The target was an ASCH domain protein from an unclassified Caudoviricetes virus.

Target sequence: MKQITLTDSNFKKLGKLKKSTIRLGVKDYMVGRTEIVNVETHEKVPCFIRNIELITVRELDHCHAMRDGFHSLGELLKELRKHYGTLKPDDWVTVVSFSAKTPKPYGDTP

Starting minibinder sequence: SKRKHKELMPALFNLLQAKGYSISELKEENEDKLYRLLRGYVPVSRKEFSKVFKEILKPVQIGKNNQ

Structure prediction before any mutation:
């Protein structure tokens, strides 16, 4: 089962705003149990992928952005361009919706 | 044709998800079976299907999207 990888900043949004991840291209994710991995700290949390949607960049909307942990579509698109460069309206994206365990707080909580 | 292609890609993707097929495990030998399944739900010629099937079979380019 393919793992989901996130930057530390996006990983820390789990359990609050972030209920999905959006990947450029047609990606081979499947409904079921996997893990989300913080690529910077190597921390992992269990997740369940609930739904996988194939749409174009043009079809991304404000709701996709909010579920992905951003405050606006503009913010989401800026982040995607940062990773991928130019986004064409007809480029495919894979939207992976999940339920994830909340990352453990940093520090000394028992 | 391009409009049809854009309708067929999500339809094939959804069929694969519903049947539990992994895209990375698909082979050219699966084309005929998947065509027969899809055309039961969506009007599609074999030629139109073959274009979409070849696109979804292309090796996945791994983008490092960690958002």
């Amino acid at each position: 089962m393919k793992q989901i990888t996130l930057t530390d900043s996006n990983f820390k949004k789990l359990g609050k705003l972030k209920k999905s991840t959006i990947r450029l291209g047609v990606k081979d994710y499947m409904v079921g149990r996997t893990e989300i991995v913080n690529v910077e700290t190597h921390e992992k949390v269990p997740c369940f992928i609930r739904n996988i949607e194939l749409i174009t960049v043009r079809e991304l909307d404000h709701c996709h952005a909010m579920r992905d942990g951003f405050h606006s579509l503009g913010e989401l698109l800026k982040e995607l361009r940062k990773h991928y460069g130019t986004l064409k309206p007809d480029d495919w994206v894979t939207v992976v919706s999940f339920s994830a365990k909340t990352p453990k707080p940093y520090g000394d909580t028992p | 044709s391009k409009r049809k292609h854009k309708e067929l890609m999500p339809a094939l993707f959804n069929l694969l998800q519903a049947k539990g097929y992994s895209i990375s495990e698909l082979k050219e030998e699966n084309e005929d079976k998947l065509y027969r399944l899809l055309r039961g739900y969506v009007p599609v010629s074999r030629k139109e299907f073959s274009k979409v099937f070849k696109e979804i079979l292309k090796p996945v380019q791994i983008g490092k999207n960690n958002q």

All structures and changes in binding were predicted computationally, and none was confirmed by measurement.

## Mutant 1: N65S

With N65S, the binder was predicted to grip the target better. In the binder's C-terminal loop, Asn65 had hydrogen-bonded to target Tyr84 and the Ile22 backbone. The shorter serine lost these bonds but kept the backbone hydrogen bond to target Arg23 and the packing against Arg23 and Tyr84. The amide therefore seemed dispensable, although the contacts did not explain the gain. This mutant became the incumbent.

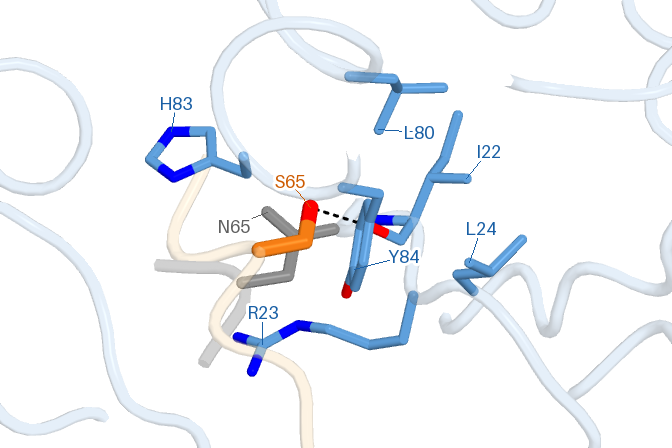
N65S near target Ile22, Arg23 and Tyr84, with the old side chain gray, the new one orange and target residues blue. In every panel, a dashed line is a polar contact in that particular model; a bond that most other predictions lack is treated as absent in the text.

## Mutant 2: I23M, K64A

The I23M/K64A variant was expected to bind far less strongly, and it was discarded. Binder loop residue Ile23 had packed against target Asp28 and hydrogen-bonded to it through the backbone, whereas Lys64 had only grazed target His83 and Tyr84. A flexible methionine may have supported the loop less well, but the mutant had no reliable binding model in which to check this.

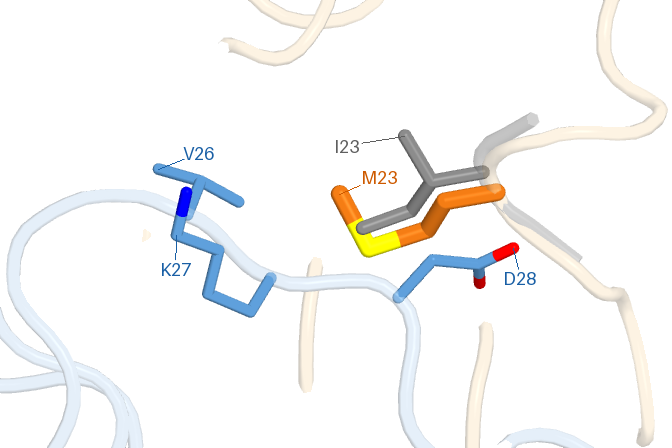
I23M near target Val26, Lys27 and Asp28.

## Mutant 3: S22L, I23T, I56L, K64R

Together, S22L, I23T, I56L and K64R were predicted to strongly disfavor binding, and the incumbent stayed. Binder Ser22 and Ile23 had both engaged target Asp28, and Ile56 in helix 3 had rested against target Val26. Leucine could not have supplied the serine's side-chain hydrogen bond, but without a credible placement on the target no single cause could be identified.

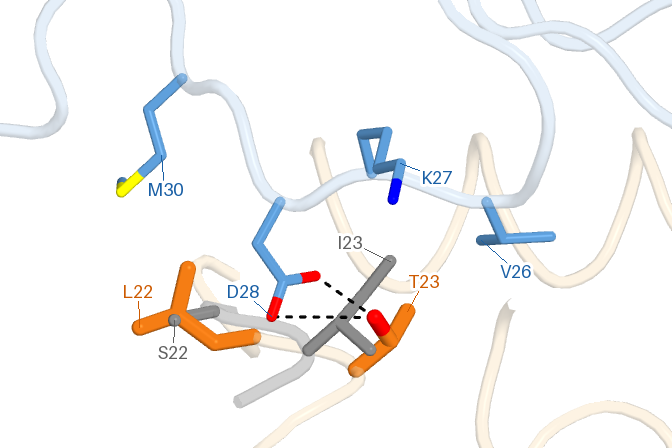
I23T and S22L near target Val26, Lys27, Asp28 and Met30.

## Mutant 4: F13M, S22N, K64R, S65L

With F13M, S22N, K64R and S65L, the modelled grip was much worse, and the mutant was dropped. Phe13 in binder helix 1 had lain on a hydrophobic patch formed by target Val26, Ile52 and Leu54. Methionine may have covered it less well, though the binder's contacts with target Asp28 and Arg23 were also at stake. No dependable complex emerged.

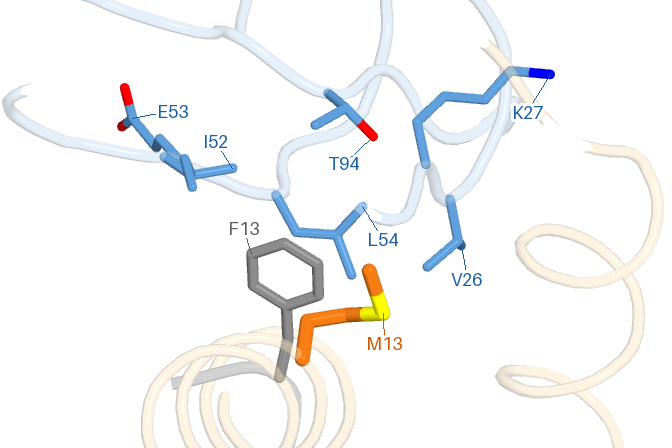
F13M, overlaid on the earlier pose, near target Val26, Ile52 and Leu54.

## Mutant 5: F13L, Q17L, S24R, N66Y

The F13L/Q17L/S24R/N66Y variant was expected to bind far more weakly and was not kept. Besides removing the Phe13 ring, it replaced binder Gln17, Ser24 and Asn66, which had hydrogen-bonded to the target's Tyr29 backbone, Asp28 and Thr5, respectively. Any of these changes could have contributed, and the binder's position was left uncertain.

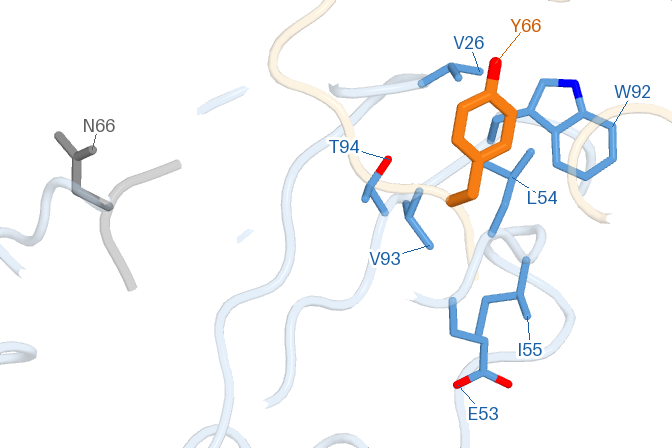
N66Y, overlaid on the earlier pose, with target Val26, Leu54 and Trp92 among the residues drawn.

## Mutant 6: S65M

S65M, within the binding region, had a roughly neutral predicted influence on binding. Methionine kept the backbone hydrogen bond to target Arg23, added one to Tyr84, and shifted its packing from Arg23 and Tyr84 to His83 and Tyr84. The site apparently had room for a longer side chain but offered no net reward for it. Ser65 was retained.

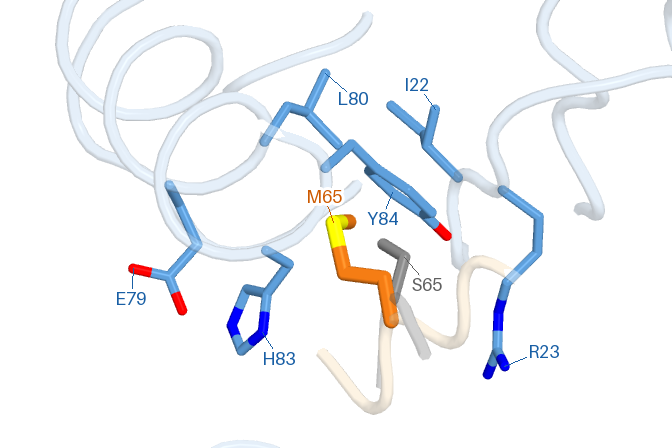
S65M near target Arg23, His83 and Tyr84.

## Mutant 7: M9I, N66R

With M9I and N66R, the binder was computed to grip far worse, so the incumbent stood. Met9 in binder helix 1 had reached target Leu54 and Trp92, and Asn66 had sat along target Thr5, Leu6 and Thr7. Branched isoleucine may have lacked the reach, or arginine may have been too long, but no trustworthy structure was obtained.

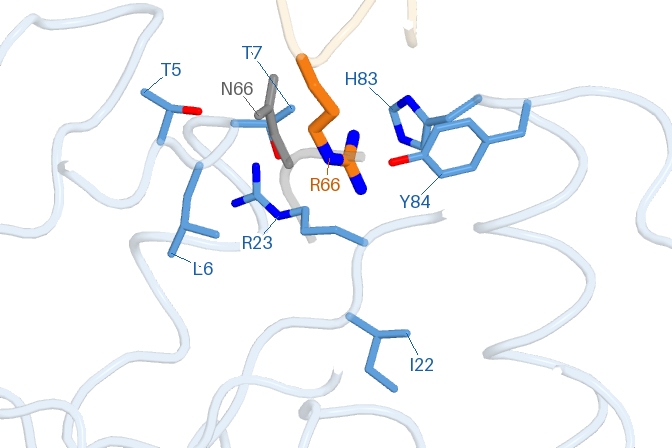
N66R, overlaid on the earlier pose, near target Thr5, Leu6, Thr7 and Arg23.

## Mutant 8: P59N

The P59N variant was predicted to bind less strongly and was set aside. Pro59 in binder helix 3 had made no consistent target contact. Asparagine, which unlike proline has a backbone NH, formed a backbone-to-backbone hydrogen bond with target Val26 and packed against Val26 and Trp92. Binder Ser24, Val60 and Ile62 also gained packing. However, binder Met9 and Ile23 lost their packing on target Leu54 and Asp28, and binder Gln67 lost its bond to target Thr21. These losses may have outweighed the gains.

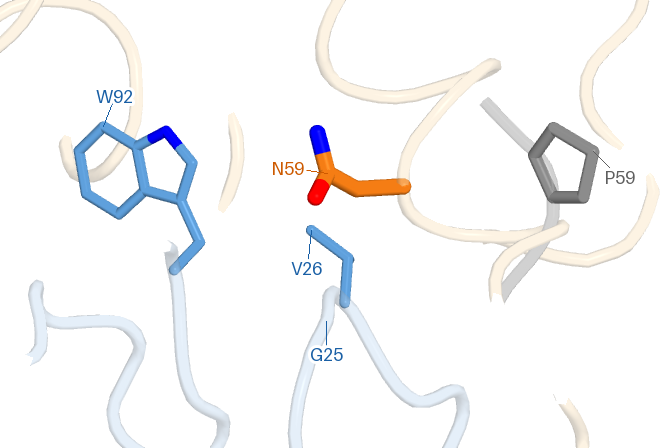
P59N near target Gly25, Val26 and Trp92, with the old binder overlaid on the new pose.

## Mutant 9: K2Q, P10S, I23N, N66Q

The combination of K2Q, P10S, I23N and N66Q heavily disfavored binding in the prediction and was rejected. Binder Lys2 had lacked a stable contact, but Pro10 and Ile23 had packed against target Trp92 and Asp28. Making both polar may have weakened that packing, while glutamine lengthened the side chain beside target Thr5. The resulting model was too uncertain to tell.

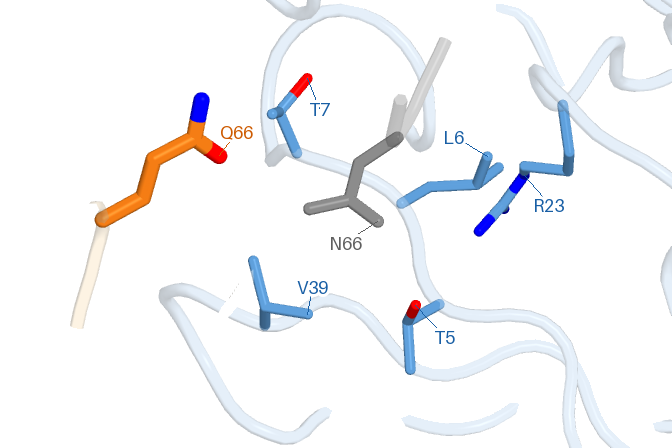
N66Q, overlaid on the earlier pose, near target Thr5, Leu6, Thr7 and Val39.

## Mutant 10: P10V, N66I

With P10V and N66I, the predicted grip improved, and this mutant became the incumbent. Binder Val10 packed against target Trp92 as proline had, and may have suited helix 1 better. Ile66 gave up the hydrogen bond to target Thr5, kept backbone bonding to Thr7, and packed against Thr7, Val39 and His83, plausibly a good setting for a nonpolar side chain. Binder Lys6 lost its salt bridge with target Asp90, but also left the like charge of Arg58 and came to rest on Trp92. Neither mutation could be credited alone.

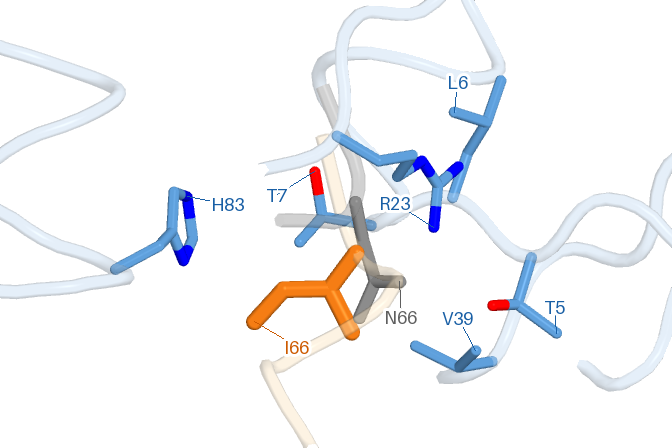
N66I near target Thr5, Thr7, Val39 and His83.

## Mutant 11: F13W, I23M, I56V, Q67V

The F13W/I23M/I56V/Q67V variant was computed to bind much less strongly and was discarded. It enlarged the binder's ring on the target's Val26 patch, shortened neighboring contact residue Ile56, and altered Ile23 beside target Asp28. Valine also removed the terminal Gln67 amide, which had hydrogen-bonded to the target's Ile22 backbone. No convincing binding mode was found to separate these effects.

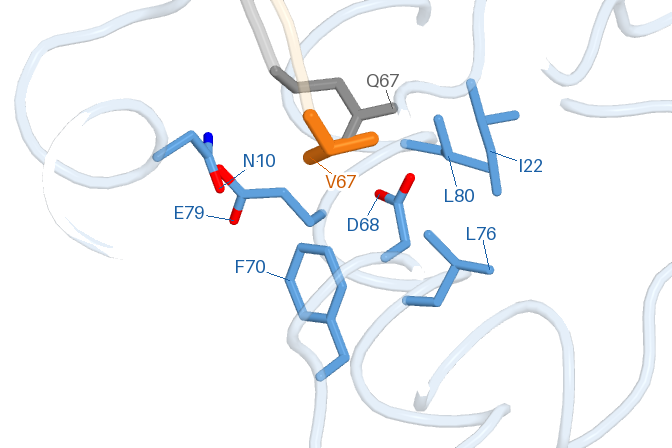
Q67V near target Ile22, Asp68, Glu79 and Leu80.

## Mutant 12: K6Y, Q17F, G20D, I66L

K6Y, Q17F, G20D and I66L were jointly predicted to disfavor binding severely, and none was kept. The aromatic side chains could not have reproduced binder Lys6's salt bridge, by then with target Glu59, or Gln17's bond to the target's Tyr29 backbone. Gly20 had only brushed target Met30, and leucine changed the branching beside target Val39. The docking was unreliable, leaving the cause open.

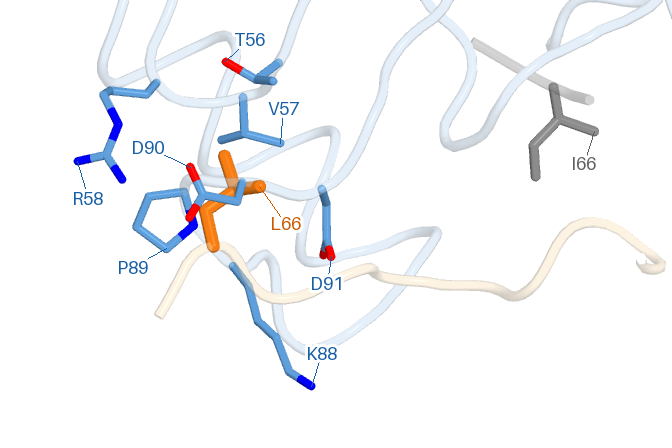
I66L, overlaid on the earlier pose, with target Thr56, Arg58 and Asp90 among the residues drawn.

## Mutant 13: F13V, I66N

With F13V and I66N, the binder was expected to grip much worse, and the incumbent remained. The mutant could not be placed with confidence. Since earlier incumbents had accommodated Asn66, the likelier cause was binder Val13, perhaps too small to span target Val26, Ile52 and Leu54.

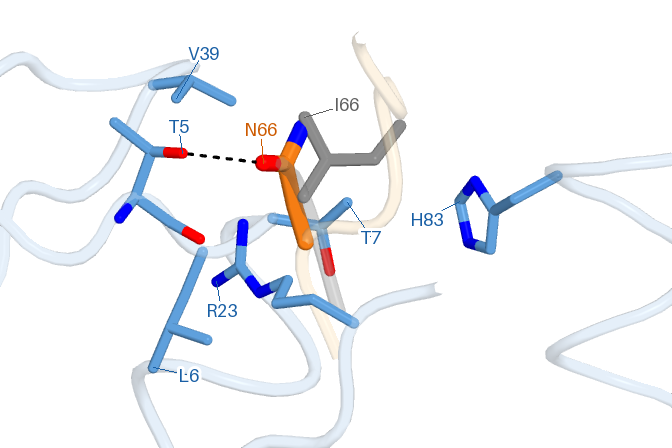
I66N near target Thr5, Thr7, Val39 and His83.

## Mutant 14: K2R, F13N, V60A, Q61K

The K2R/F13N/V60A/Q61K variant was predicted to bind far less strongly and was dropped. Arginine preserved the charge with which binder Lys2 had paired with target Asp90, and Gln61 had made only slight contact. Asn13 and Ala60, however, each removed nonpolar surface that had lain against target Val26. This was a plausible explanation, though no reliable model supported it.

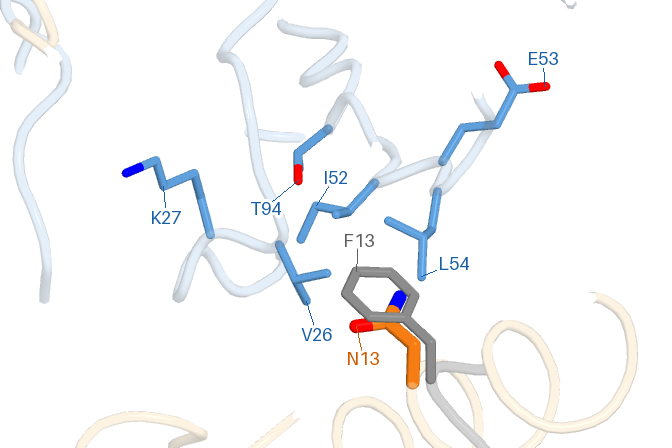
F13N near target Val26, Ile52 and Leu54.

## Mutant 15: K6Q, S22K

K6Q and S22K together favored binding in the prediction, giving a new incumbent. Binder Gln6 traded the salt bridge with target Glu59 for a hydrogen bond to Asp90 and stayed against Trp92. Lys22 lost the serine's hydrogen bond and scarcely reached target Asp28, though its charge may have suited that acidic neighbor. The binder's tail also rearranged, gaining bonds to target Tyr29 and Tyr84 while losing others around Thr7, Thr21 and Ile22. These exchanges did not clearly explain the improvement.

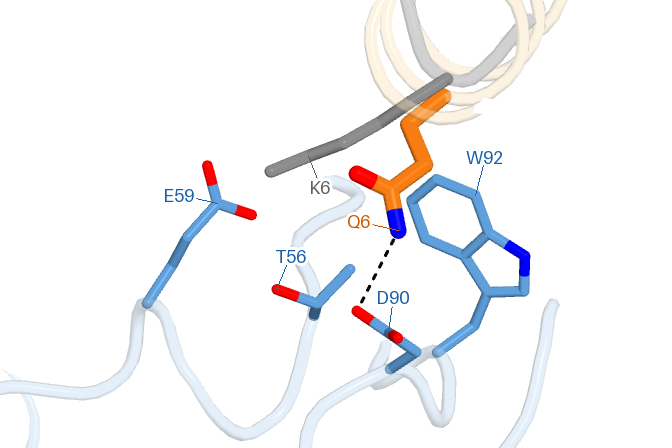
K6Q near target Thr56, Glu59, Asp90 and Trp92.

## Mutant 16: Q6K, I56F, P59N, Q67R

With Q6K, I56F, P59N and Q67R, the modelled grip was better, and all were carried forward. Binder Lys6 regained its salt bridge with target Glu59. Phe56 packed against target Val26, which isoleucine had by then only grazed, and Asn59 again bonded to the Val26 backbone and packed against Val26 and Trp92.

Binder Arg67 replaced glutamine's hydrogen bonds to target Lys18, Thr21 and Asp68 with salt bridges to Asp68 and Glu79, and lay against Leu80, His83 and Tyr84. Its long, charged side chain seemed to suit this site despite nearby target Lys18 and Arg23. No mutation was isolated, and P59N had been unfavorable alone, so it was either helpful in this context or offset by the others.

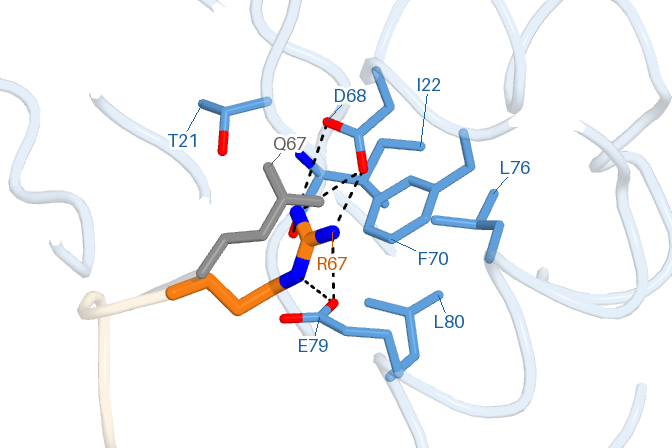
Q67R near target Ile22, Asp68, Glu79 and Leu80.

## Mutant 17: I23L, K64R

The I23L/K64R variant was expected to bind about as strongly, and the incumbent was retained. Binder Leu23 preserved both the packing and the backbone hydrogen bond with target Asp28, suggesting that a similarly sized aliphatic residue sufficed. Binder position 64 stayed peripheral, with lysine skimming target Lys27 and arginine skimming Tyr84.

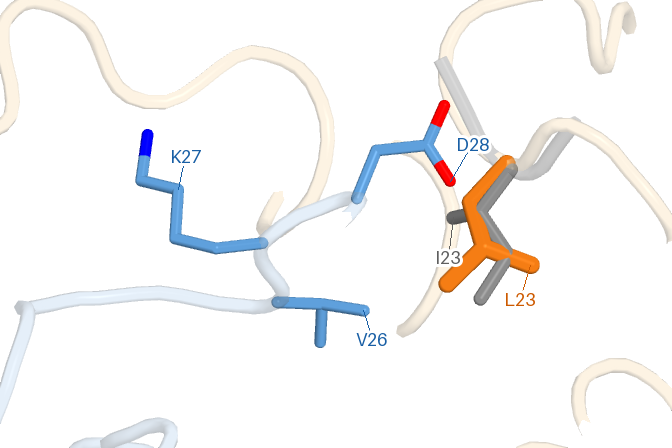
I23L near target Val26, Lys27 and Asp28.

## Final design and target preferences

Mutant 16 was the best design overall and was predicted, with a confidently modelled interface, to bind far better than the start. It differed from the start by P10V, S22K, I56F, P59N, N65S, N66I and Q67R.

Final sequence: SKRKHKELMVALFNLLQAKGYKISELKEENEDKLYRLLRGYVPVSRKEFSKVFKEFLKNVQIGKSIR

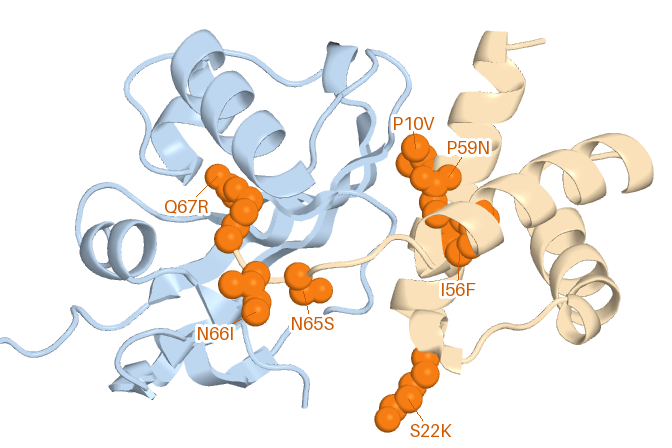
The final complex, with the target pale blue, the binder pale orange and side chains that differ from the start shown as orange spheres.

The predictions favored nonpolar cover for the target's Val26, Ile52 and Leu54 patch, centered on binder Phe13 and extended over Val26 by Phe56 and Val60. Binder Met9 and Val10 covered target Trp92. Polar contacts surrounded this core: binder Lys2 and Lys6 paired with target Asp90 and Glu59, although Gln6 was also accepted, and binder Gln17, Ser24 and Glu55 hydrogen-bonded to the target's Tyr29 backbone, Asp28 and Trp92. Binder position 23 accepted isoleucine or leucine.

In the binder's tail, the predictions favored backbone hydrogen bonding to the target, serine or methionine at 65, isoleucine at 66 against target Val39, and arginine at 67 reaching target Asp68 and Glu79. They argued against replacing Phe13, placing methionine or a polar residue at 23, and putting tyrosine, arginine, glutamine or leucine at 66, although all of these were tested only alongside other mutations. Added contacts alone did not ensure better predicted binding, as P59N showed.